# A nanobody against a DNA topoisomerase

An arginine sits in a loop of this target, an ATP-hydrolyzing DNA topoisomerase, between helical stretches that carry an aspartate, lysines and exposed hydrophobic side chains. The binder is a 126-residue nanobody. All structures here are modelled, and the effects on binding are estimates that no experiment has checked.

Target sequence, possibly a single domain: MIQLFVAHRHEVLIRKTKYELQQAEKRAHILEGLIIALNNLDAVIELIRGSRTPEDARNGLINNFNLSEIQAKAILDLRLQKLTGLEMDKN

Starting nanobody: QVQLQESGGGLVQAGGSLTLSCAVSGLTDDIRLIGWFRQAPGKEREFVAAISWILERTYYTDSVKGRFTISRDNAKNTVFLQMNSLKPEDTAVYYCAAEEYSLDGDYDDEDDYNYWGQGTQVTVSS

Structure prediction before any mutation:
Amino acid sequence: MIQLFVAHRHEVLIRKTKYELQQAEKRAHILEGLIIALNNLDAVIELIRGSRTPEDARNGLINNFNLSEIQAKAILDLRLQKLTGLEMDKN
Amino acid sequence: QVQLQESGGGLVQAGGSLTLSCAVSGLTDDIRLIGWFRQAPGKEREFVAAISWILERTYYTDSVKGRFTISRDNAKNTVFLQMNSLKPEDTAVYYCAAEEYSLDGDYDDEDDYNYWGQGTQVTVSS
Repeated sequence: MIQLFVAHRHEVLIRKTKYELQQAEKRAHILEGLIIALNNLDAVIELIRGSRTPEDARNGLINNFNLSEIQAKAILDLRLQKLTGLEMDKN
Repeated sequence: QVQLQESGGGLVQAGGSLTLSCAVSGLTDDIRLIGWFRQAPGKEREFVAAISWILERTYYTDSVKGRFTISRDNAKNTVFLQMNSLKPEDTAVYYCAAEEYSLDGDYDDEDDYNYWGQGTQVTVSS
């Protein structure tokens, strides 16, 4: 009884901790992509403005900057092509 | 396709609180924004709040700033609207909506939202 209870509580804690780690890793991966975009800001803005569709913009970002799909989607969410010289709001 | 289901509406007294939920299911890979809109009797539907799917940036109409909070559950595809300090003028049907990625969409324009829920009634009595 007590040993089975302790083993169950340990298993639940491990699963929760793994889930939280996975969420932190996903967030960090997205931020790495945003940093790449900021370091290449002019090229990224030009690419997005020259694209006819969101798919073309995503594929261009992935191919030209070696980004993942989720990183490209996050970059498009920033709407860098609409900035008028102001510093970009960081999430 | 994306499907949206609102819940949590009801009757509440002025000054009270209510939490709305929007369960998002289906193919969510192309969602950029989840927004809340509301429509009071005899009025046009108006923007309330939105949250970006990946970055979780939040947007609010002026009349709800400081009273409403939009958030997303990281473990589920669920978006919440916490409504505090409710007023009778908040009485409306509240709709959850999803916007797919576009190069020129706006967060507060209902015409840019592709998918809509059925709505949930919120009634604030004085």

Numbering runs sequentially along each chain and follows no antibody scheme. Substitutions are made in the template, the best nanobody so far, which is replaced only when a design is predicted to do better.

## S102P/G105A

Q: In CDR3, the backbone of S102 hydrogen-bonds to target R79, and that of G105 to target K82. What does S102P/G105A do?

A: Predicted binding is much weaker, and the complex cannot be modelled reliably. Proline lacks a backbone NH and alanine is less flexible than glycine, so either could disturb a loop that binds through its backbone.

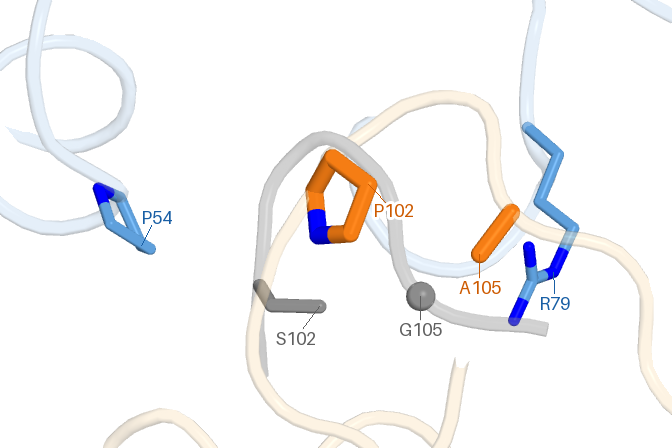
S102P/G105A near target P54 and R79, with old side chains in gray, new ones in orange and target residues in blue. Here and below, any dashes link polar atoms that lie close in one sampled model; the description keeps to bonds found in a majority of the models.

## R32S

Q: R32 in CDR1 forms a salt bridge with target D77 and rests against the like-charged target R79. How does R32S fare?

A: Predicted affinity is higher, and this becomes the template. S32 hydrogen-bonds to target R79. Binder R57 gains a hydrogen bond to the backbone of target L78, while binder S102 loses its bond to R79. Relief of repulsion probably outweighs the lost salt bridge.

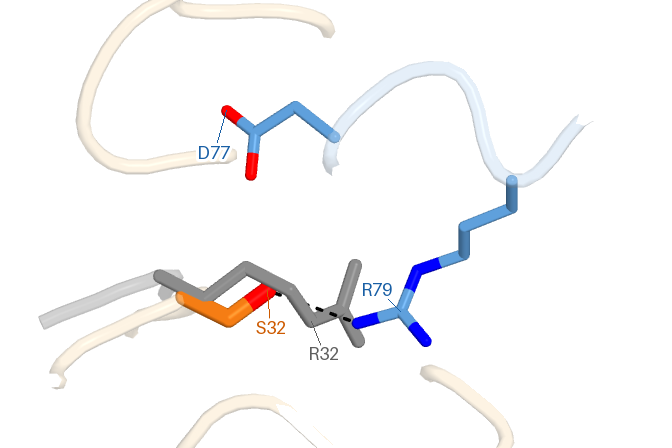
R32S beside target D77 and R79.

## D30L/L103H

Q: D30 in CDR1 now only grazes target R58. L103 in CDR3 lies against target S51, T53 and P54, and its backbone bonds to target Q81. What follows from D30L/L103H?

A: The pair is expected to hurt badly. No dependable pose emerges, so contacts cannot show which substitution is responsible.

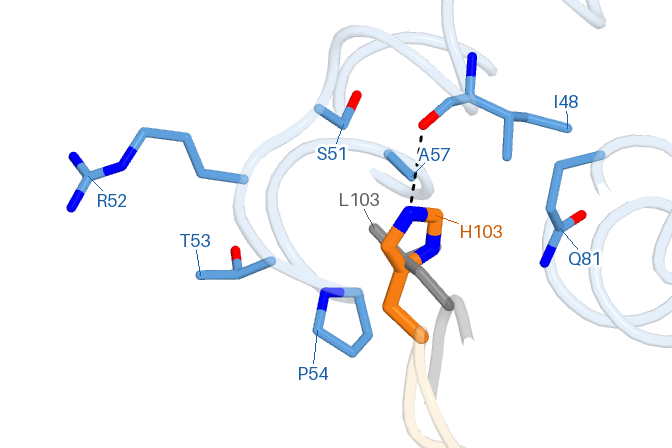
L103H among target S51, T53, P54 and Q81.

## D106Y

Q: D106 in CDR3 makes a salt bridge with target K82. What is the effect of D106Y?

A: Predicted affinity is lower. The tyrosine hardly reaches K82, although the backbone of binder L103 gains a hydrogen bond to that lysine. Losing the charge pair is the likely cost.

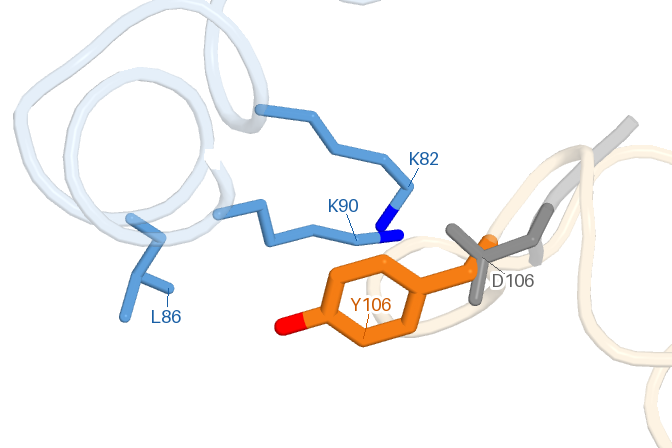
D106Y near target K82, L86 and K90.

## L103Y/D106Q

Q: L103 sits against target S51, T53 and P54, and D106 pairs with target K82. How does L103Y/D106Q compare?

A: Predicted binding is far weaker. Y103 leans on target I48 and P54 without the backbone bond to target Q81, and Q106 has no lasting contact. Binder L33 and S102 gain contacts with target R79, apparently too little to offset the missing salt bridge and altered packing.

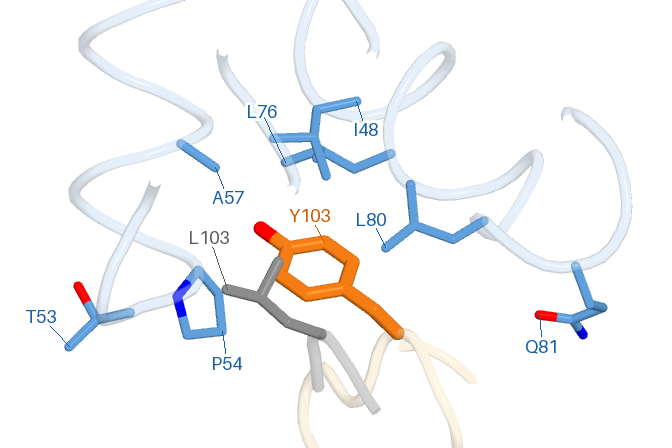
L103Y among target I48, P54 and Q81.

## L55N/D108G

Q: L55 in CDR2 covers target A74, D77 and L78, while D108 in CDR3 has no regular contact. What happens with L55N/D108G?

A: Predicted affinity falls sharply, and the nanobody's placement becomes uncertain. A polar amide plausibly suits this largely hydrophobic patch poorly, though the glycine could also loosen CDR3.

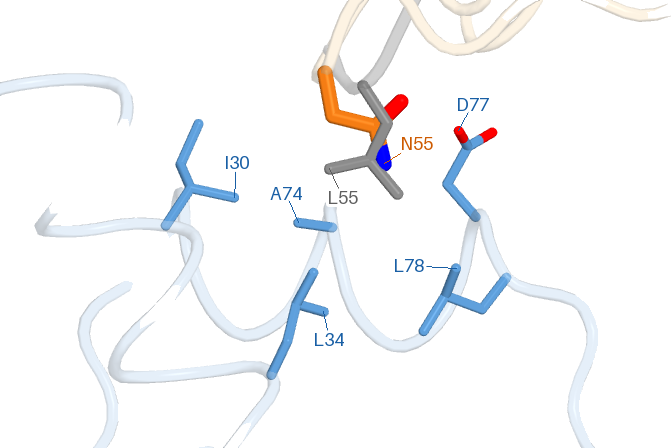
L55N near target L34, A74, D77 and L78.

## D30S/L103R

Q: D30 skims target R58, and L103 contacts target S51, T53, P54 and Q81. What comes of D30S/L103R?

A: This combination is expected to hurt. S30 makes no persistent contact. R103 reaches target I48, R49 and Q81 and hydrogen-bonds to the backbone of target R49 and S51, but leaves T53 and P54. Binder R57 also slips off target L78. The new polar bonds may not repay the lost packing, though D30S could contribute.

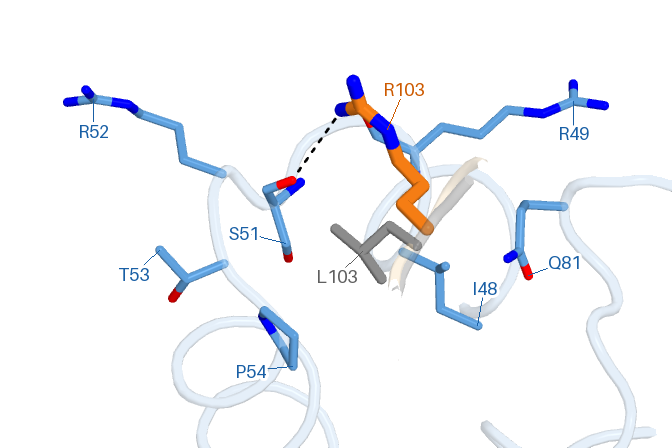
L103R among target I48, R49, S51 and Q81.

## L33I/S52N

Q: L33 in CDR1 brushes target R79, and S52 in CDR2 hydrogen-bonds to target D77. What does L33I/S52N bring?

A: Much weaker binding is predicted, with no trustworthy pose. The branching of isoleucine or the extra length of asparagine might crowd this area, but their effects cannot be separated.

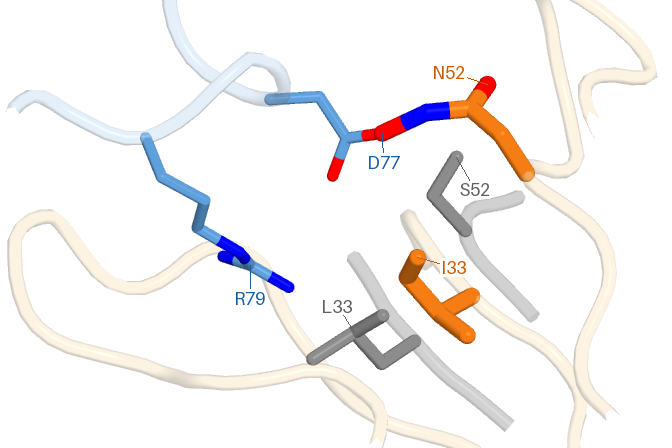
L33I/S52N beside target D77 and R79.

## D30Y

Q: D30 lies just within reach of target R58. What does D30Y do alone?

A: It lowers predicted affinity. Y30 finds no stable partner, and the contacts explain little. Aspartate may offer a longer-range attraction to the target's basic residues.

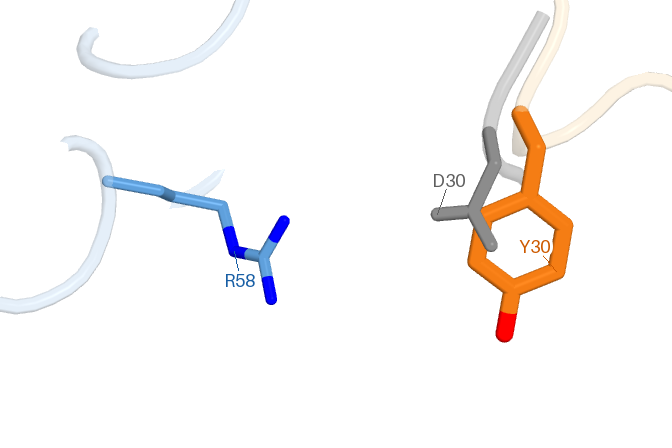
D30Y near target R58.

## S32E/I54S

Q: S32 hydrogen-bonds to target R79, and I54 in CDR2 nestles against target I70, K73 and A74. How does S32E/I54S turn out?

A: Predicted binding is far weaker, and the model settles on no convincing arrangement. Serine gives up hydrophobic surface, while glutamate brings negative charge near target D77. Either could account for the loss.

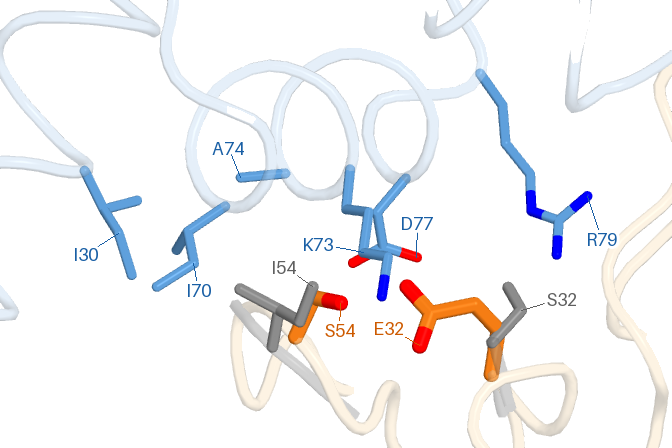
S32E/I54S near target I70, K73, A74, D77 and R79.

## L33A/E99Q

Q: L33 lightly touches target R79, and E99 in CDR3 forms a salt bridge with that arginine. What results from L33A/E99Q?

A: Predicted binding is stronger, so both substitutions enter the template. A33 makes no consistent contact, and Q99 hydrogen-bonds to R79. Binder Y101 and Y107 now lie against R79, and Y107 bonds to the backbone of target D77, though binder R57 loses its bond to target L78. Alanine may leave room for the tyrosines, but neither substitution can be credited alone.

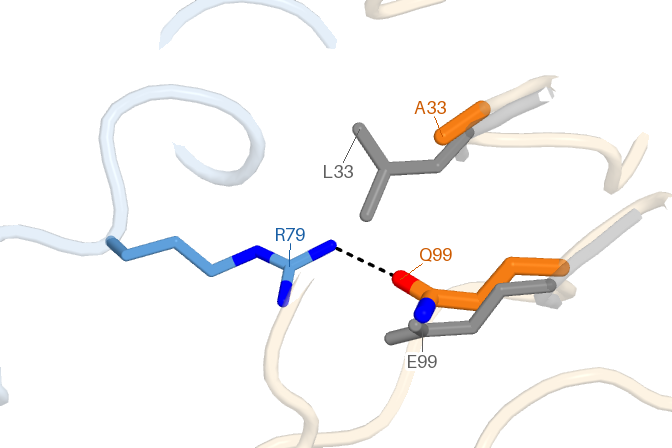
L33A/E99Q around target R79.

## D29R/R57K

Q: The backbone of D29 in CDR1 bonds to target K73, and R57 in CDR2 rests on target L78. What is predicted for D29R/R57K?

A: Affinity is expected to be much lower, and the pose is unreliable. Arginine near K73 may be repelled, and lysine may cover L78 less well.

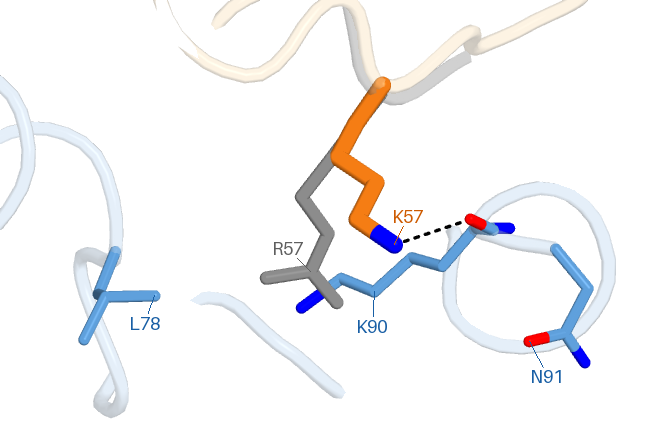
R57K near target L78, K90 and N91.

## Y101W/S102G

Q: Y101 in CDR3 lies against target P54, L76 and R79 and hydrogen-bonds to target Q81. S102 grazes target P54 and R79. What does Y101W/S102G change?

A: It is expected to hurt greatly. W101 contacts target P54, K73, L76 and D77 but loses R79 and Q81, while G102 only skims P54. The larger ring may fit poorly, or the glycine may make the loop too mobile.

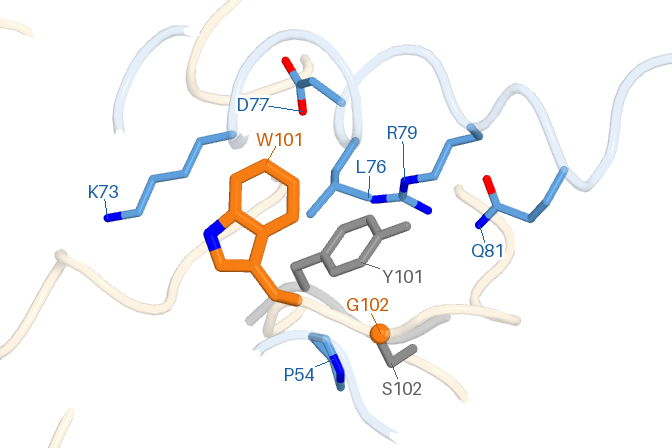
Y101W/S102G among target P54, K73, L76, D77, R79 and Q81.

## D104G/G105N

Q: In CDR3, D104 bonds through its backbone to target K82, and G105 now does so to target R79. How does D104G/G105N perform?

A: Predicted affinity drops steeply. Both backbone bonds survive, but binder Y101 shifts from target R79 and Q81 toward target K73. Binder R57 leaves target L78, and binder L103 gains packing with Q81. Moving the glycine may reshape the loop, and the pair also removes an acid near K82.

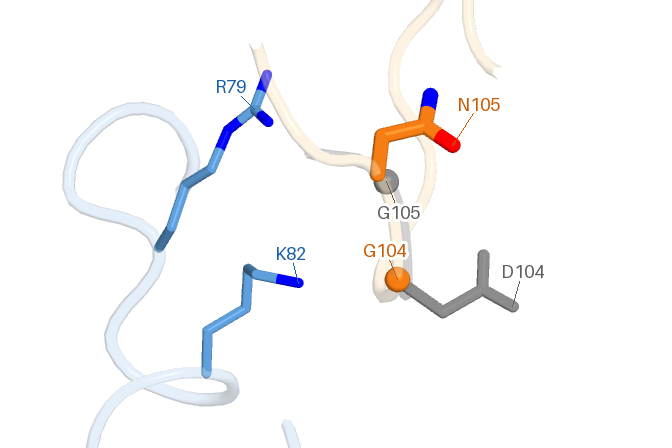
D104G/G105N beside target R79 and K82.

## S52T/Y101E

Q: S52 now scarcely meets target D77, while Y101 contacts target P54, L76, R79 and Q81. Where does S52T/Y101E lead?

A: Predicted affinity rises, making this the template. T52 has no regular contact. E101 stays against P54 and L76 and forms a salt bridge with target R58. Binder S32 gains a hydrogen bond to D77, and binder S102 bonds to R79 through backbone and side chain. The charge pair is a plausible cause, though S52T may share in the gain.

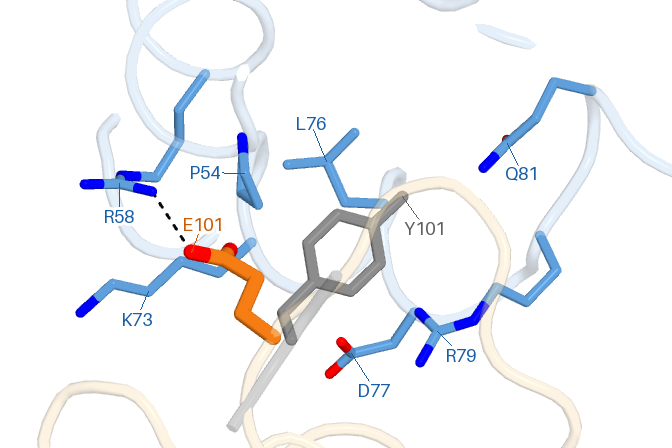
Y101E among target P54, R58, L76 and R79.

## Y107Q

Q: Y107 in CDR3 lies along target R79 and hydrogen-bonds to it and to the backbone of target D77. What does Y107Q do?

A: Binding is predicted to be weaker. Q107 still touches R79 but makes neither hydrogen bond. Binder I54 and L55 gain backbone bonds to D77, while binder S32, E101 and S102 lose contacts. Tyrosine's ring and hydroxyl probably help organize this region.

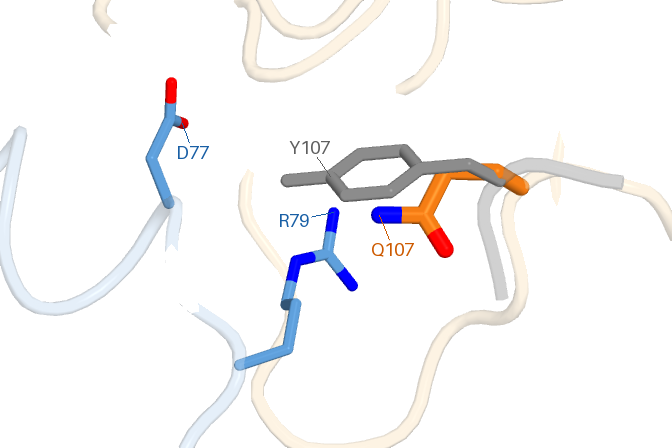
Y107Q beside target D77 and R79.

## S102D/G105A

Q: S102 and G105 both hydrogen-bond to target R79. What is the outcome of S102D/G105A?

A: Predicted affinity is lower. A105 keeps the backbone bond, but D102 only brushes R79 and target P54. Binder L103 gains contact with target L76, while binder S32, I54 and E101 lose contacts. An opposite charge seems insufficient without suitable geometry, although alanine may also strain the loop.

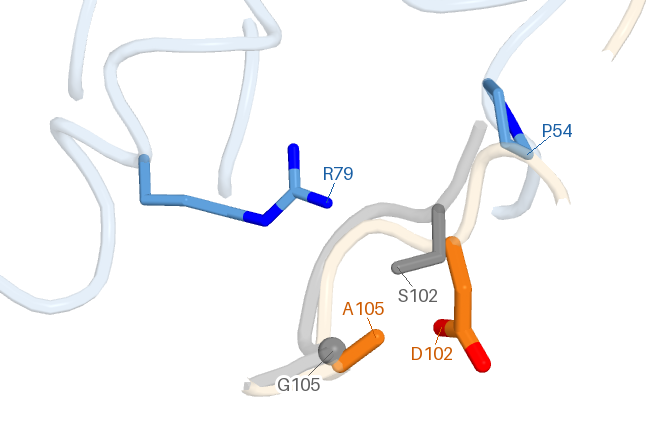
S102D/G105A near target P54 and R79.

## S32N/R57L

Q: S32 hydrogen-bonds to target D77 and R79, and R57 lies on target L78. How does S32N/R57L fare?

A: Far weaker binding is predicted. Both new side chains hardly touch those partners. Binder S102 and Y107 lose hydrogen bonds to R79, and binder E101 leaves target L76. Asparagine may disrupt the network around R79, and leucine may be too short to cover L78.

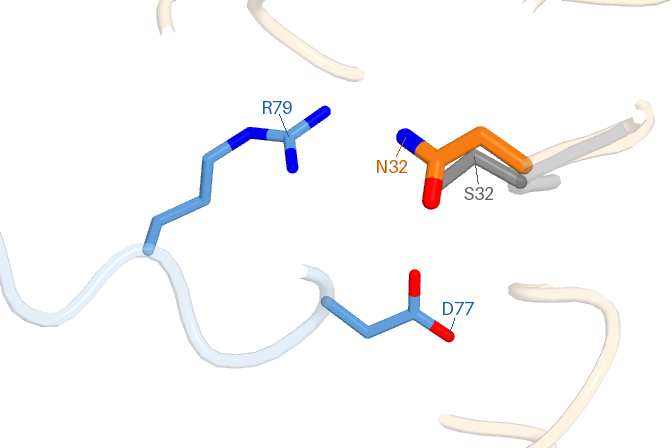
S32N beside target D77 and R79.

## The best design

The best design carries R32S/L33A/S52T/E99Q/Y101E. Its predicted binding is much stronger than that of the starting nanobody, and its modelled interface is moderately confident.

Final sequence: QVQLQESGGGLVQAGGSLTLSCAVSGLTDDISAIGWFRQAPGKEREFVAAITWILERTYYTDSVKGRFTISRDNAKNTVFLQMNSLKPEDTAVYYCAAQEESLDGDYDDEDDYNYWGQGTQVTVSS

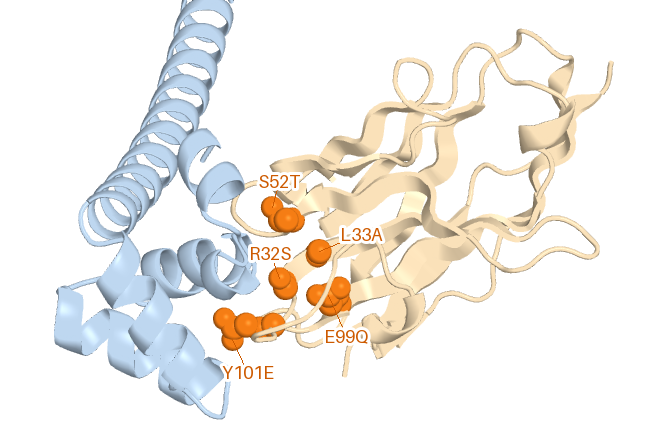
The final complex, with the target in pale blue, the nanobody in pale orange and the substituted side chains as orange spheres.

## What this target wants from a binder

The predictions favor surrounding target R79 with neutral hydrogen-bonding partners: binder S32, Q99, S102 and Y107, plus the backbone of G105. A small hydroxyl suits binder position 32, where it also reaches target D77, and tyrosine suits position 107.

Acids are favored at the edges, with binder E101 facing target R58 and binder D106 facing target K82. Binder D30 is worth keeping despite its slight contact. Aliphatic side chains suit the hydrophobic surfaces: binder I54 against target I30, I70 and A74, binder L55 against target L34, A74 and L78, and binder L103 against target T53 and P54. Binder R57 adds cover for target L78.

The models argue against a positive charge at binder position 32 and against removing the acid at 106 or the tyrosine at 107. Less certainly, because these substitutions come in pairs, they disfavor polar residues at 54 and 55, larger ones at 103, and changes to S102, D104 and G105 that could reshape CDR3.